Side-chain edits in a minibinder against fatty acid-binding protein 5

The target was fatty acid-binding protein 5: MAIDAFLGKWCLISSEGFDEYMKELGVGMAMRKMGSMAKPDVYIIKDGDTITVKTESTFKTSQFSFKLGEKFEENTLDGRKTQTLVSLKDDGSLIQEQEWDGKKTIITRKLVDGQLVVECDMNGIKCVRVYQKA

The starting design was an 86-residue minibinder: MTMEELLDTLSLDKLRRALEIARKYARLVEEGSDEAMDDFVAQLFDLFEDDGNDVAFGIVEFAFGNKNGFEKLIREVERAIRRAEQ

A model of the two together, with the target as the first chain:
């Protein structure tokens, strides 16, 4: 299954645009500094049709679980409550759409040369974070 | 760098103010208040602006990354204050 390639432990190795993205989300300055300095691990786990994405740092841990194509309520790491849909595109990209308070952000996960590339877009403010398989 | 080594780089005034902040928020954060967590982090970054973001970040990491981390932080800051008052 195409989702199986995403499974495992992923360690952050680069980040570009994350402070700007967080600011566009409405994250306060103090938490943006914590977020920018943190080097989280991301675990992607499958149990049957349920997929869990867990983000773990020494500061904060969060996770969410979902089935592809089924909307769910997500409590995001930065404190938003969103209506979230995660789907898999024909090219293998994993697309996470979050909606709250009339706003929308899109998080795209791709596998490029064995690395997990996470692209975030809020109102055209873009962030790219790259993870290495552990 | 250990918490002891980090705290020993800080002025007595900064240590006393850090102790006040840690005591003020420890119970509320232990009770699960997200607002208190945000305020604690904000006050530490403000306090240590001139010392560098790594100082505030390290103290926050210590408080949240260890079992009983706030209690341990308070003890470490108290010890650092005593060393500085020599």
């Amino acid at each position: 299954m195409a989702i199986d390639a995403f499974l495992g432990k992923w360690c952050l190795i680069s980040s570009e645009g994350f402070d700007e993205y967080m600011k566009e989300l409405g994250v306060g300055m103090a938490m943006r500094k914590m977020g920018s300095m943190a080097k989280p691990d991301v675990y992607i786990i499958k149990d049957g049709d349920t997929i869990t994405v867990k983000t773990e740092s020494t500061f904060k841990t969060s996770q969410f679980s979902f089935k592809l194509g089924e909307k769910f309520e997500e409590n995001t790491l930065d404190g938003r409550k969103t209506q979230t849909l995660v789907s898999l595109k024909d090219d293998g990209s994993l697309i996470q759409e979050q909606e709250w308070d009339g706003k929308k952000t899109i998080i795209t996960r791709k596998l490029v040369d064995g690395q997990l590339v996470v692209e975030c877009d809020m109102n055209g403010i873009k962030c790219v974070r790259v993870y290495q398989k552990a | 760098m250990t918490m002891e080594e980090l705290l020993d780089t800080l002025s007595l005034d900064k240590l006393r103010r850090a102790l006040e902040i840690a005591r003020k928020y420890a119970r509320l954060v232990e009770e699960g208040s997200d607002e208190a967590m945000d305020d604690f982090v904000a006050q530490l970054f403000d306090l240590f602006e001139d010392d560098g973001n790594d100082v505030a970040f390290g103290i926050v990491e210590f408080a949240f990354g260890n079992k009983n981390g706030f209690e341990k932080l308070i003890r470490e800051v108290e010890r650092a204050i005593r060393r500085a008052e020599q």

All structures and binding effects described here were inferred by computation, and none was observed in an experiment.

The site combined a methionine-rich helix, spanning target Ala30 to Met37, with loop residues Ala38, Thr58 and Phe59. The binder met it with helices 3 and 4. Each mutant was built from, and compared with, the best design so far, which I'll call the reference.

The first mutant was Phe57Ala+Glu61Phe, in helix 4. Phe57 had rested against target Met34, Met37 and Ala38, while Glu61 hydrogen-bonded to target Thr58. The pair was predicted to be highly damaging. No reliable binding arrangement emerged, perhaps because hydrophobic cover and a polar contact were removed together.

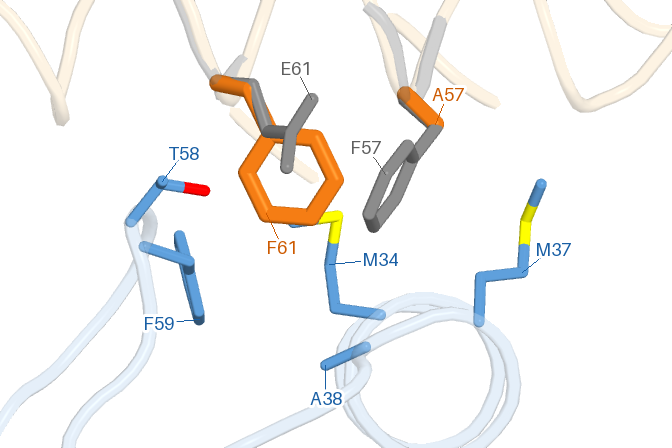
Phe57Ala+Glu61Phe, with old side chains gray, new ones orange, and target Met34, Met37, Ala38, Thr58 and Phe59 blue. Each close-up shows one of several predicted models, with close polar atoms joined by dashes; the description keeps to bonds found in a majority of the models.

Phe57Met changed only the ring lying on those target methionines. This, too, was predicted to be severely damaging, and the binder could not be placed with confidence. Methionine is hydrophobic but flexible, so the ring's flat, rigid shape probably mattered.

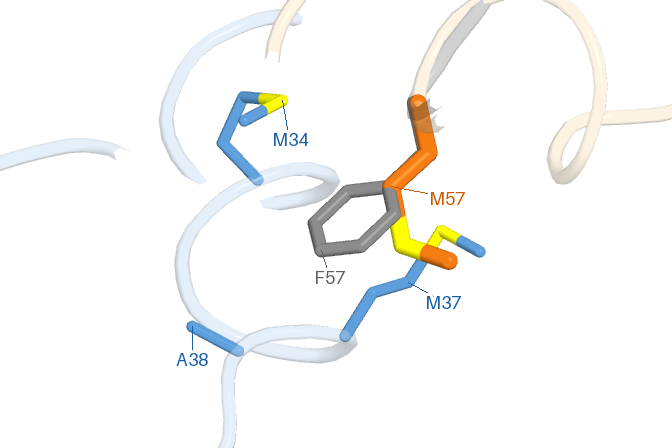
Phe57Met beside target Met34, Met37 and Ala38.

Further along helix 4, Gly65Thr added a side chain where glycine had grazed target Thr58. The edit was predicted to be damaging. The placement became uncertain, possibly because a branched residue crowded the loop.

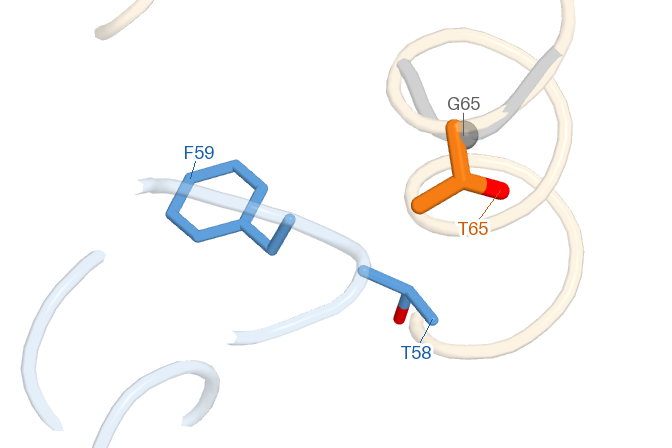
Gly65Thr near target Thr58 and Phe59.

Asn53Asp put a negative charge on a helix 4 residue that touched target Met37. It was predicted to be advantageous and became the reference. Aspartate kept that contact and formed a salt bridge with target Lys33, which likely explains the gain from so small a change in shape.

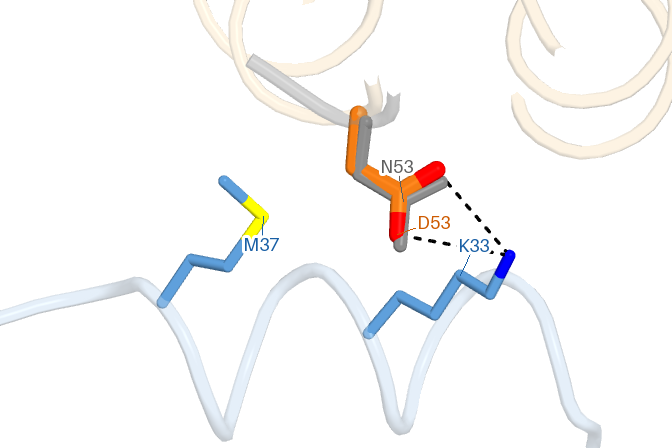
Asn53Asp with target Lys33 and Met37.

Asp53Phe then exchanged that partner of target Lys33 and Met37 for an aromatic ring. The prediction was strongly damaging, with no dependable pose. Asparagine had managed without a salt bridge, so the ring's bulk probably added to the cost of losing the charge.

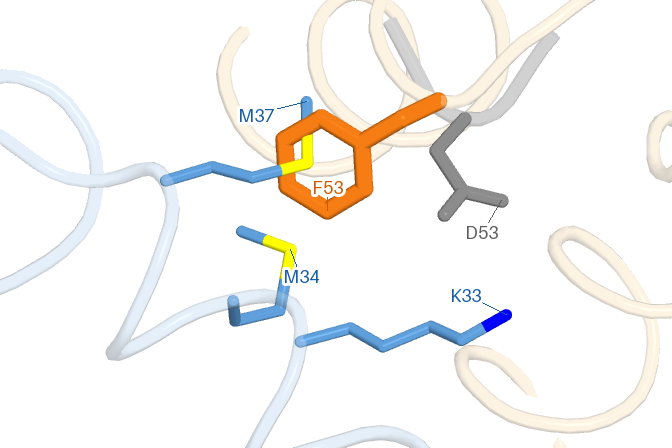
Asp53Phe beside target Lys33, Met34 and Met37.

Next came Val41Ala+Asp54Glu. Val41, in helix 3, had pressed against target Ala30, Met31 and Met34, while Asp54, in helix 4, brushed target Met37. The combination was predicted to be advantageous, and both edits were carried forward. Ala41 only skimmed target Ala30 and Met31, Glu54 stayed marginal, and binder Phe57 traded target Ala38 for Phe59. These contacts don't explain the gain or show which edit supplied it.

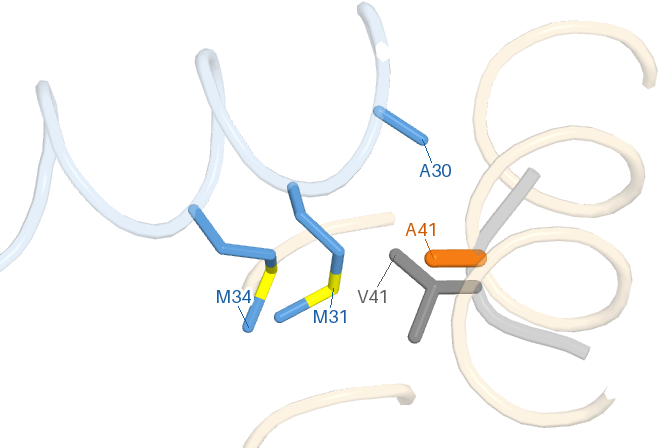
Val41Ala facing target Ala30, Met31 and Met34.

Gly65Ile returned to the glycine, now in faint contact with target Thr58 and Phe59. It was predicted to be very damaging. Isoleucine reached target Phe59 and binder Asp38 gained contacts, but binder Phe57 lost target Phe59, and binder Phe45 lost target Ala30. The added bulk may have unseated both binder rings.

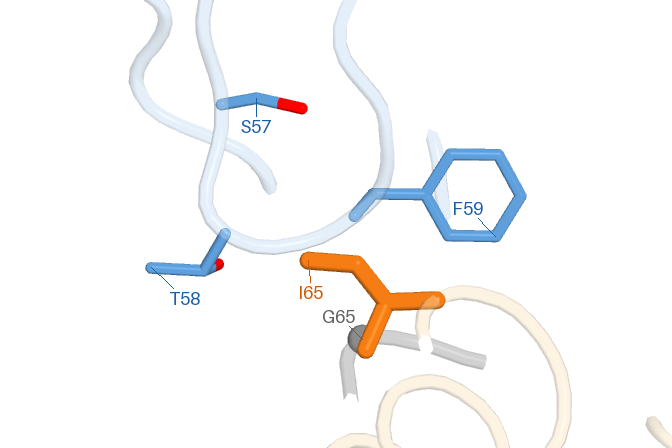
Gly65Ile with target Ser57, Thr58 and Phe59.

Phe57Asp+Glu61Lys replaced the ring covering target Met34, Met37 and Phe59, and reversed the charge beside target Thr58 and Phe59. Together they were predicted to be highly damaging, leaving no trustworthy pose. Burying a carboxylate among methionines was presumably costly, although the lysine may have contributed.

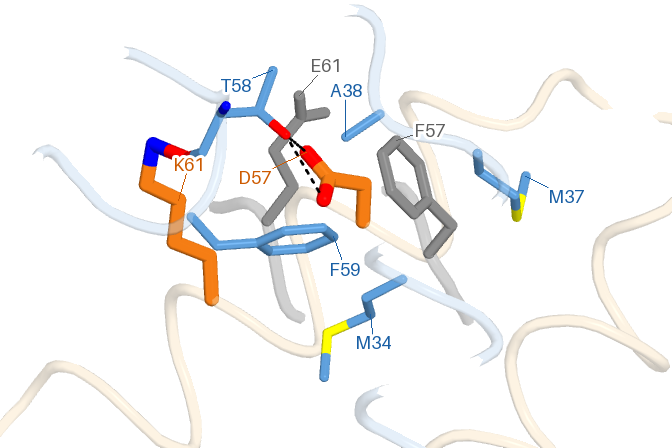
Phe57Asp+Glu61Lys with target Met34, Met37, Ala38, Thr58 and Phe59.

Glu61Met removed the glutamate that hydrogen-bonded to target Thr58 and leaned on Phe59. This was predicted to be damaging. Methionine lay against target Met34 and Lys60 instead, and binder Phe45 and Phe57 each lost a contact, though binder Asp38 gained hydrogen bonds. An acidic group apparently suited this partly polar spot better.

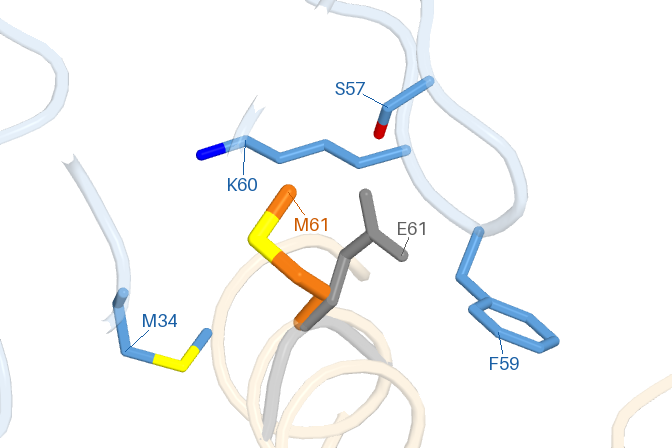
Glu61Met among target Met34, Ser57, Phe59 and Lys60.

Over in helix 1, Leu7Val shortened a residue with no lasting target contact. It was predicted to be tolerated, and the reference stayed as it was. Valine made no steady contact either, but the pose shifted. Binder Met3 and Leu6 reached target Phe59, while the hydrogen bond to target Thr58 disappeared, so gains and losses may have cancelled.

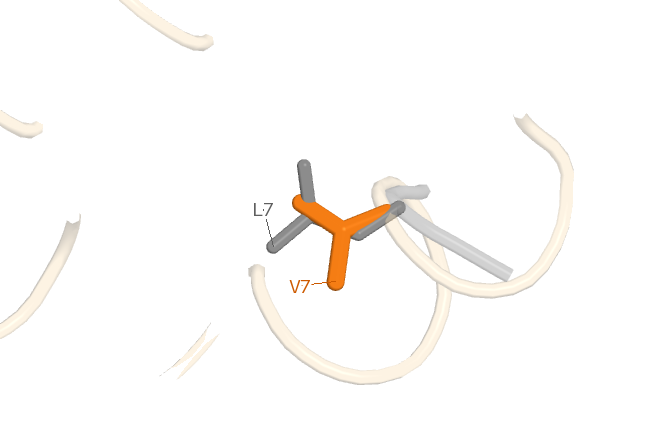
Leu7Val, with no target residue near enough to draw.

Phe45Asp+Phe64Leu changed two rings. Phe45, in helix 3, had sat on target Ala30, Lys33 and Met34, whereas Phe64, in helix 4, scarcely reached target Met31 and Phe59. This mutant was predicted to be severely damaging. It had no convincing placement, plausibly because a charge replaced a large hydrophobic contact.

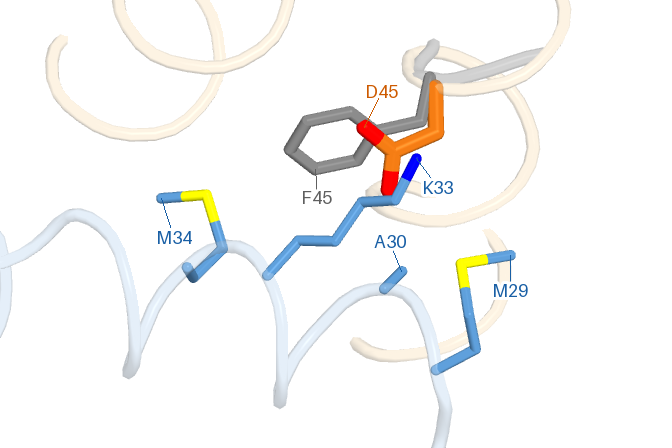
Phe45Asp beside target Met29, Ala30, Lys33 and Met34.

Gly65His placed a polar ring where glycine skirted target Thr58 and Phe59. The effect was predicted to be damaging. Histidine touched target Lys60, but binder Phe57 parted from target Phe59. As with threonine and isoleucine, there seemed to be little room for a side chain.

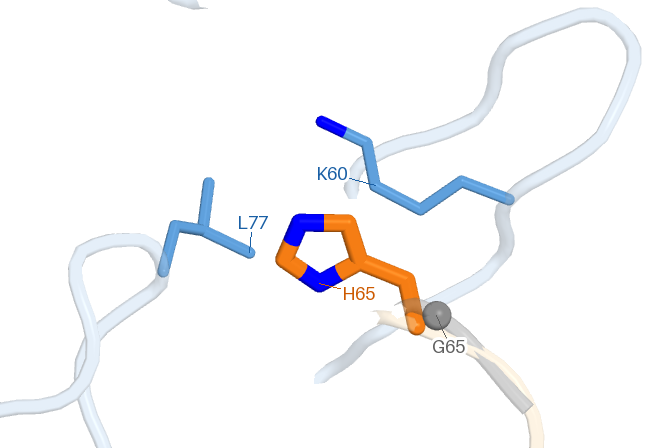
Gly65His with target Lys60 and Leu77.

Phe64Leu now came alone, trimming the ring that hovered by target Met31 and Phe59. Predicted to be advantageous, it became the reference. Leucine settled against target Met31 and the pose shifted, bringing binder Met3 and Leu6 onto target Phe59 and binder Met37 onto target Met31. Better hydrophobic fit likely outweighed the lost contacts, including the hydrogen bond to target Thr58. This also pointed to Phe45Asp as the harmful member of the earlier pair.

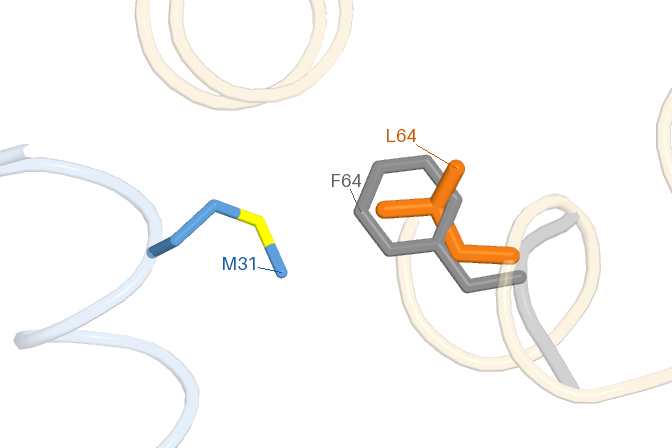
Phe64Leu beside target Met31.

Asp34Met altered a binder helix 3 residue at the fringe of target Asp78 and Gly79. It was predicted to be advantageous and was kept. The new methionine nestled against target Val27, Gly79 and Arg80. It probably extended the nonpolar interface, and may also have relieved repulsion between the two aspartates.

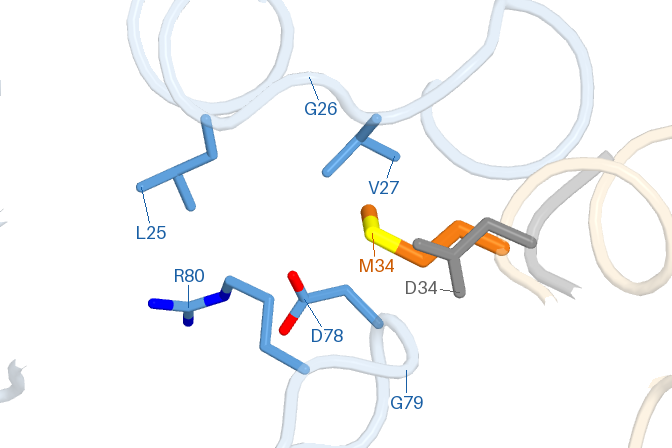
Asp34Met with target Val27, Asp78, Gly79 and Arg80.

Then came Asp38His+Asn66Tyr. Asp38, in helix 3, had hydrogen-bonded to the backbone of target Met29, Ala30 and Met31, and the loop residue Asn66 to that of target Phe59 and Thr61. The pair was predicted to be strongly damaging. Histidine merely rested on target Met31, tyrosine found no stable partner, and a shifted pose took binder Met3 and Leu6 off target Phe59. Losing the backbone bonds was the likely cause, though neither edit was tested alone.

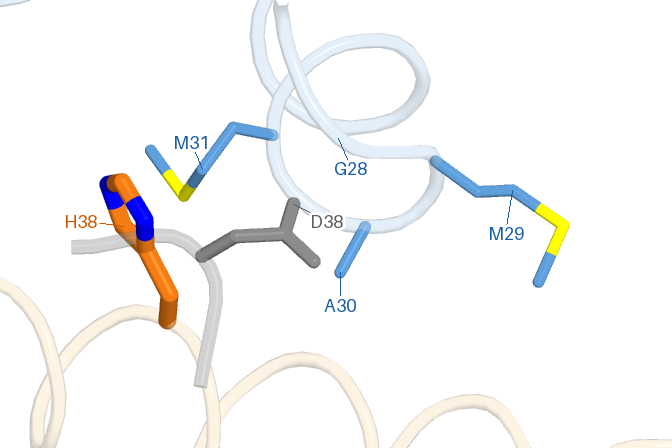
Asp38His near target Gly28, Met29, Ala30 and Met31.

Glu61Arg reversed the charge of a residue that by now hydrogen-bonded to target Ser57 and lay against Lys60. It was predicted to be highly damaging. Arginine reached the backbone of target Thr58 and touched Phe59, but the binder moved, and its Met3, Leu6 and Met34 lost contacts. A long, positive side chain probably fitted poorly beside the target lysine.

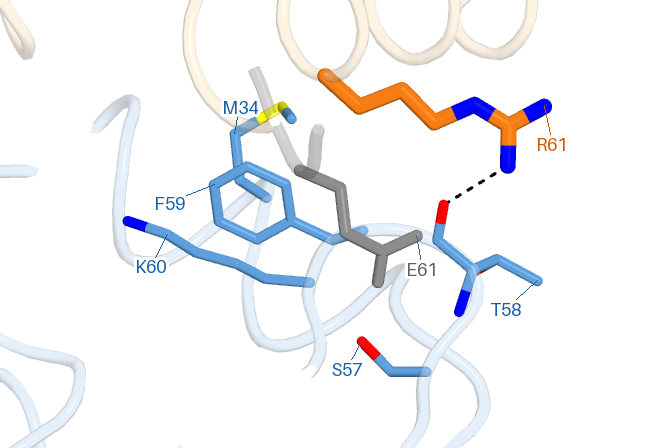
Glu61Arg with target Ser57, Thr58, Phe59 and Lys60.

Met3Leu changed a helix 1 residue resting on target Phe59. It was predicted to be tolerated, and the reference kept methionine. Leucine made the same contact, suggesting that either hydrophobic side chain could serve.

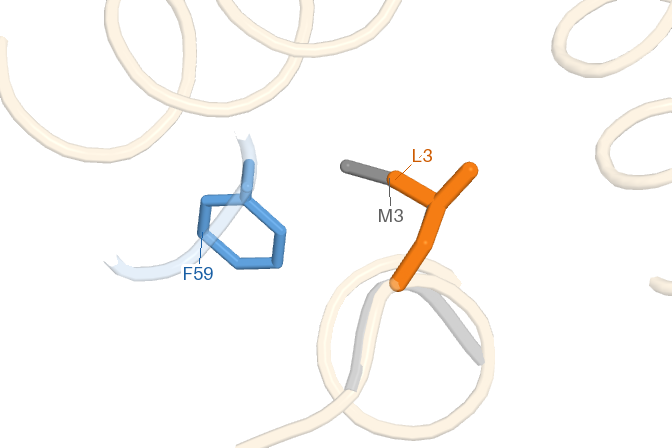
Met3Leu beside target Phe59.

The best design overall carried Asp34Met+Val41Ala+Asn53Asp+Asp54Glu+Phe64Leu. This set was predicted to be highly advantageous over the start, with a confidently modelled interface. Its sequence was: MTMEELLDTLSLDKLRRALEIARKYARLVEEGSMEAMDDFAAQLFDLFEDDGDEVAFGIVEFALGNKNGFEKLIREVERAIRRAEQ

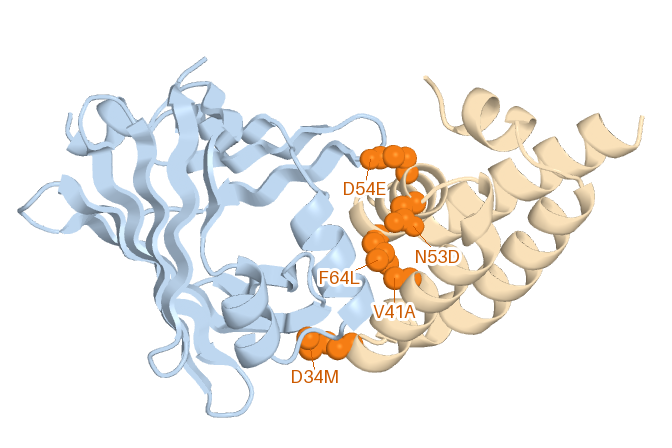
The whole final complex, with the target pale blue, the binder pale orange, and side chains that differ from the start as orange spheres.

So what did this target want from a binder? The predictions favored hydrophobic cover for its methionine-rich helix, with binder Phe45 and Phe57 over target Met34 and Met37, and binder Leu64 against target Met31. They also favored methionine at binder position 34, reaching the target loops, and accepted methionine or leucine at position 3, against target Phe59. Binder Ala41 and Glu54 were supported only as a pair.

Around that core, the predictions favored well-placed polar groups: binder Asp53 opposite target Lys33, binder Glu61 near target Ser57 and Lys60, and binder Asp38 and Asn66, tested only together, on the target backbone. They argued against replacing the binder's ring at 57 and probably at 45, putting a bulky aromatic at 53, making 61 hydrophobic or positive, or giving up the glycine at 65.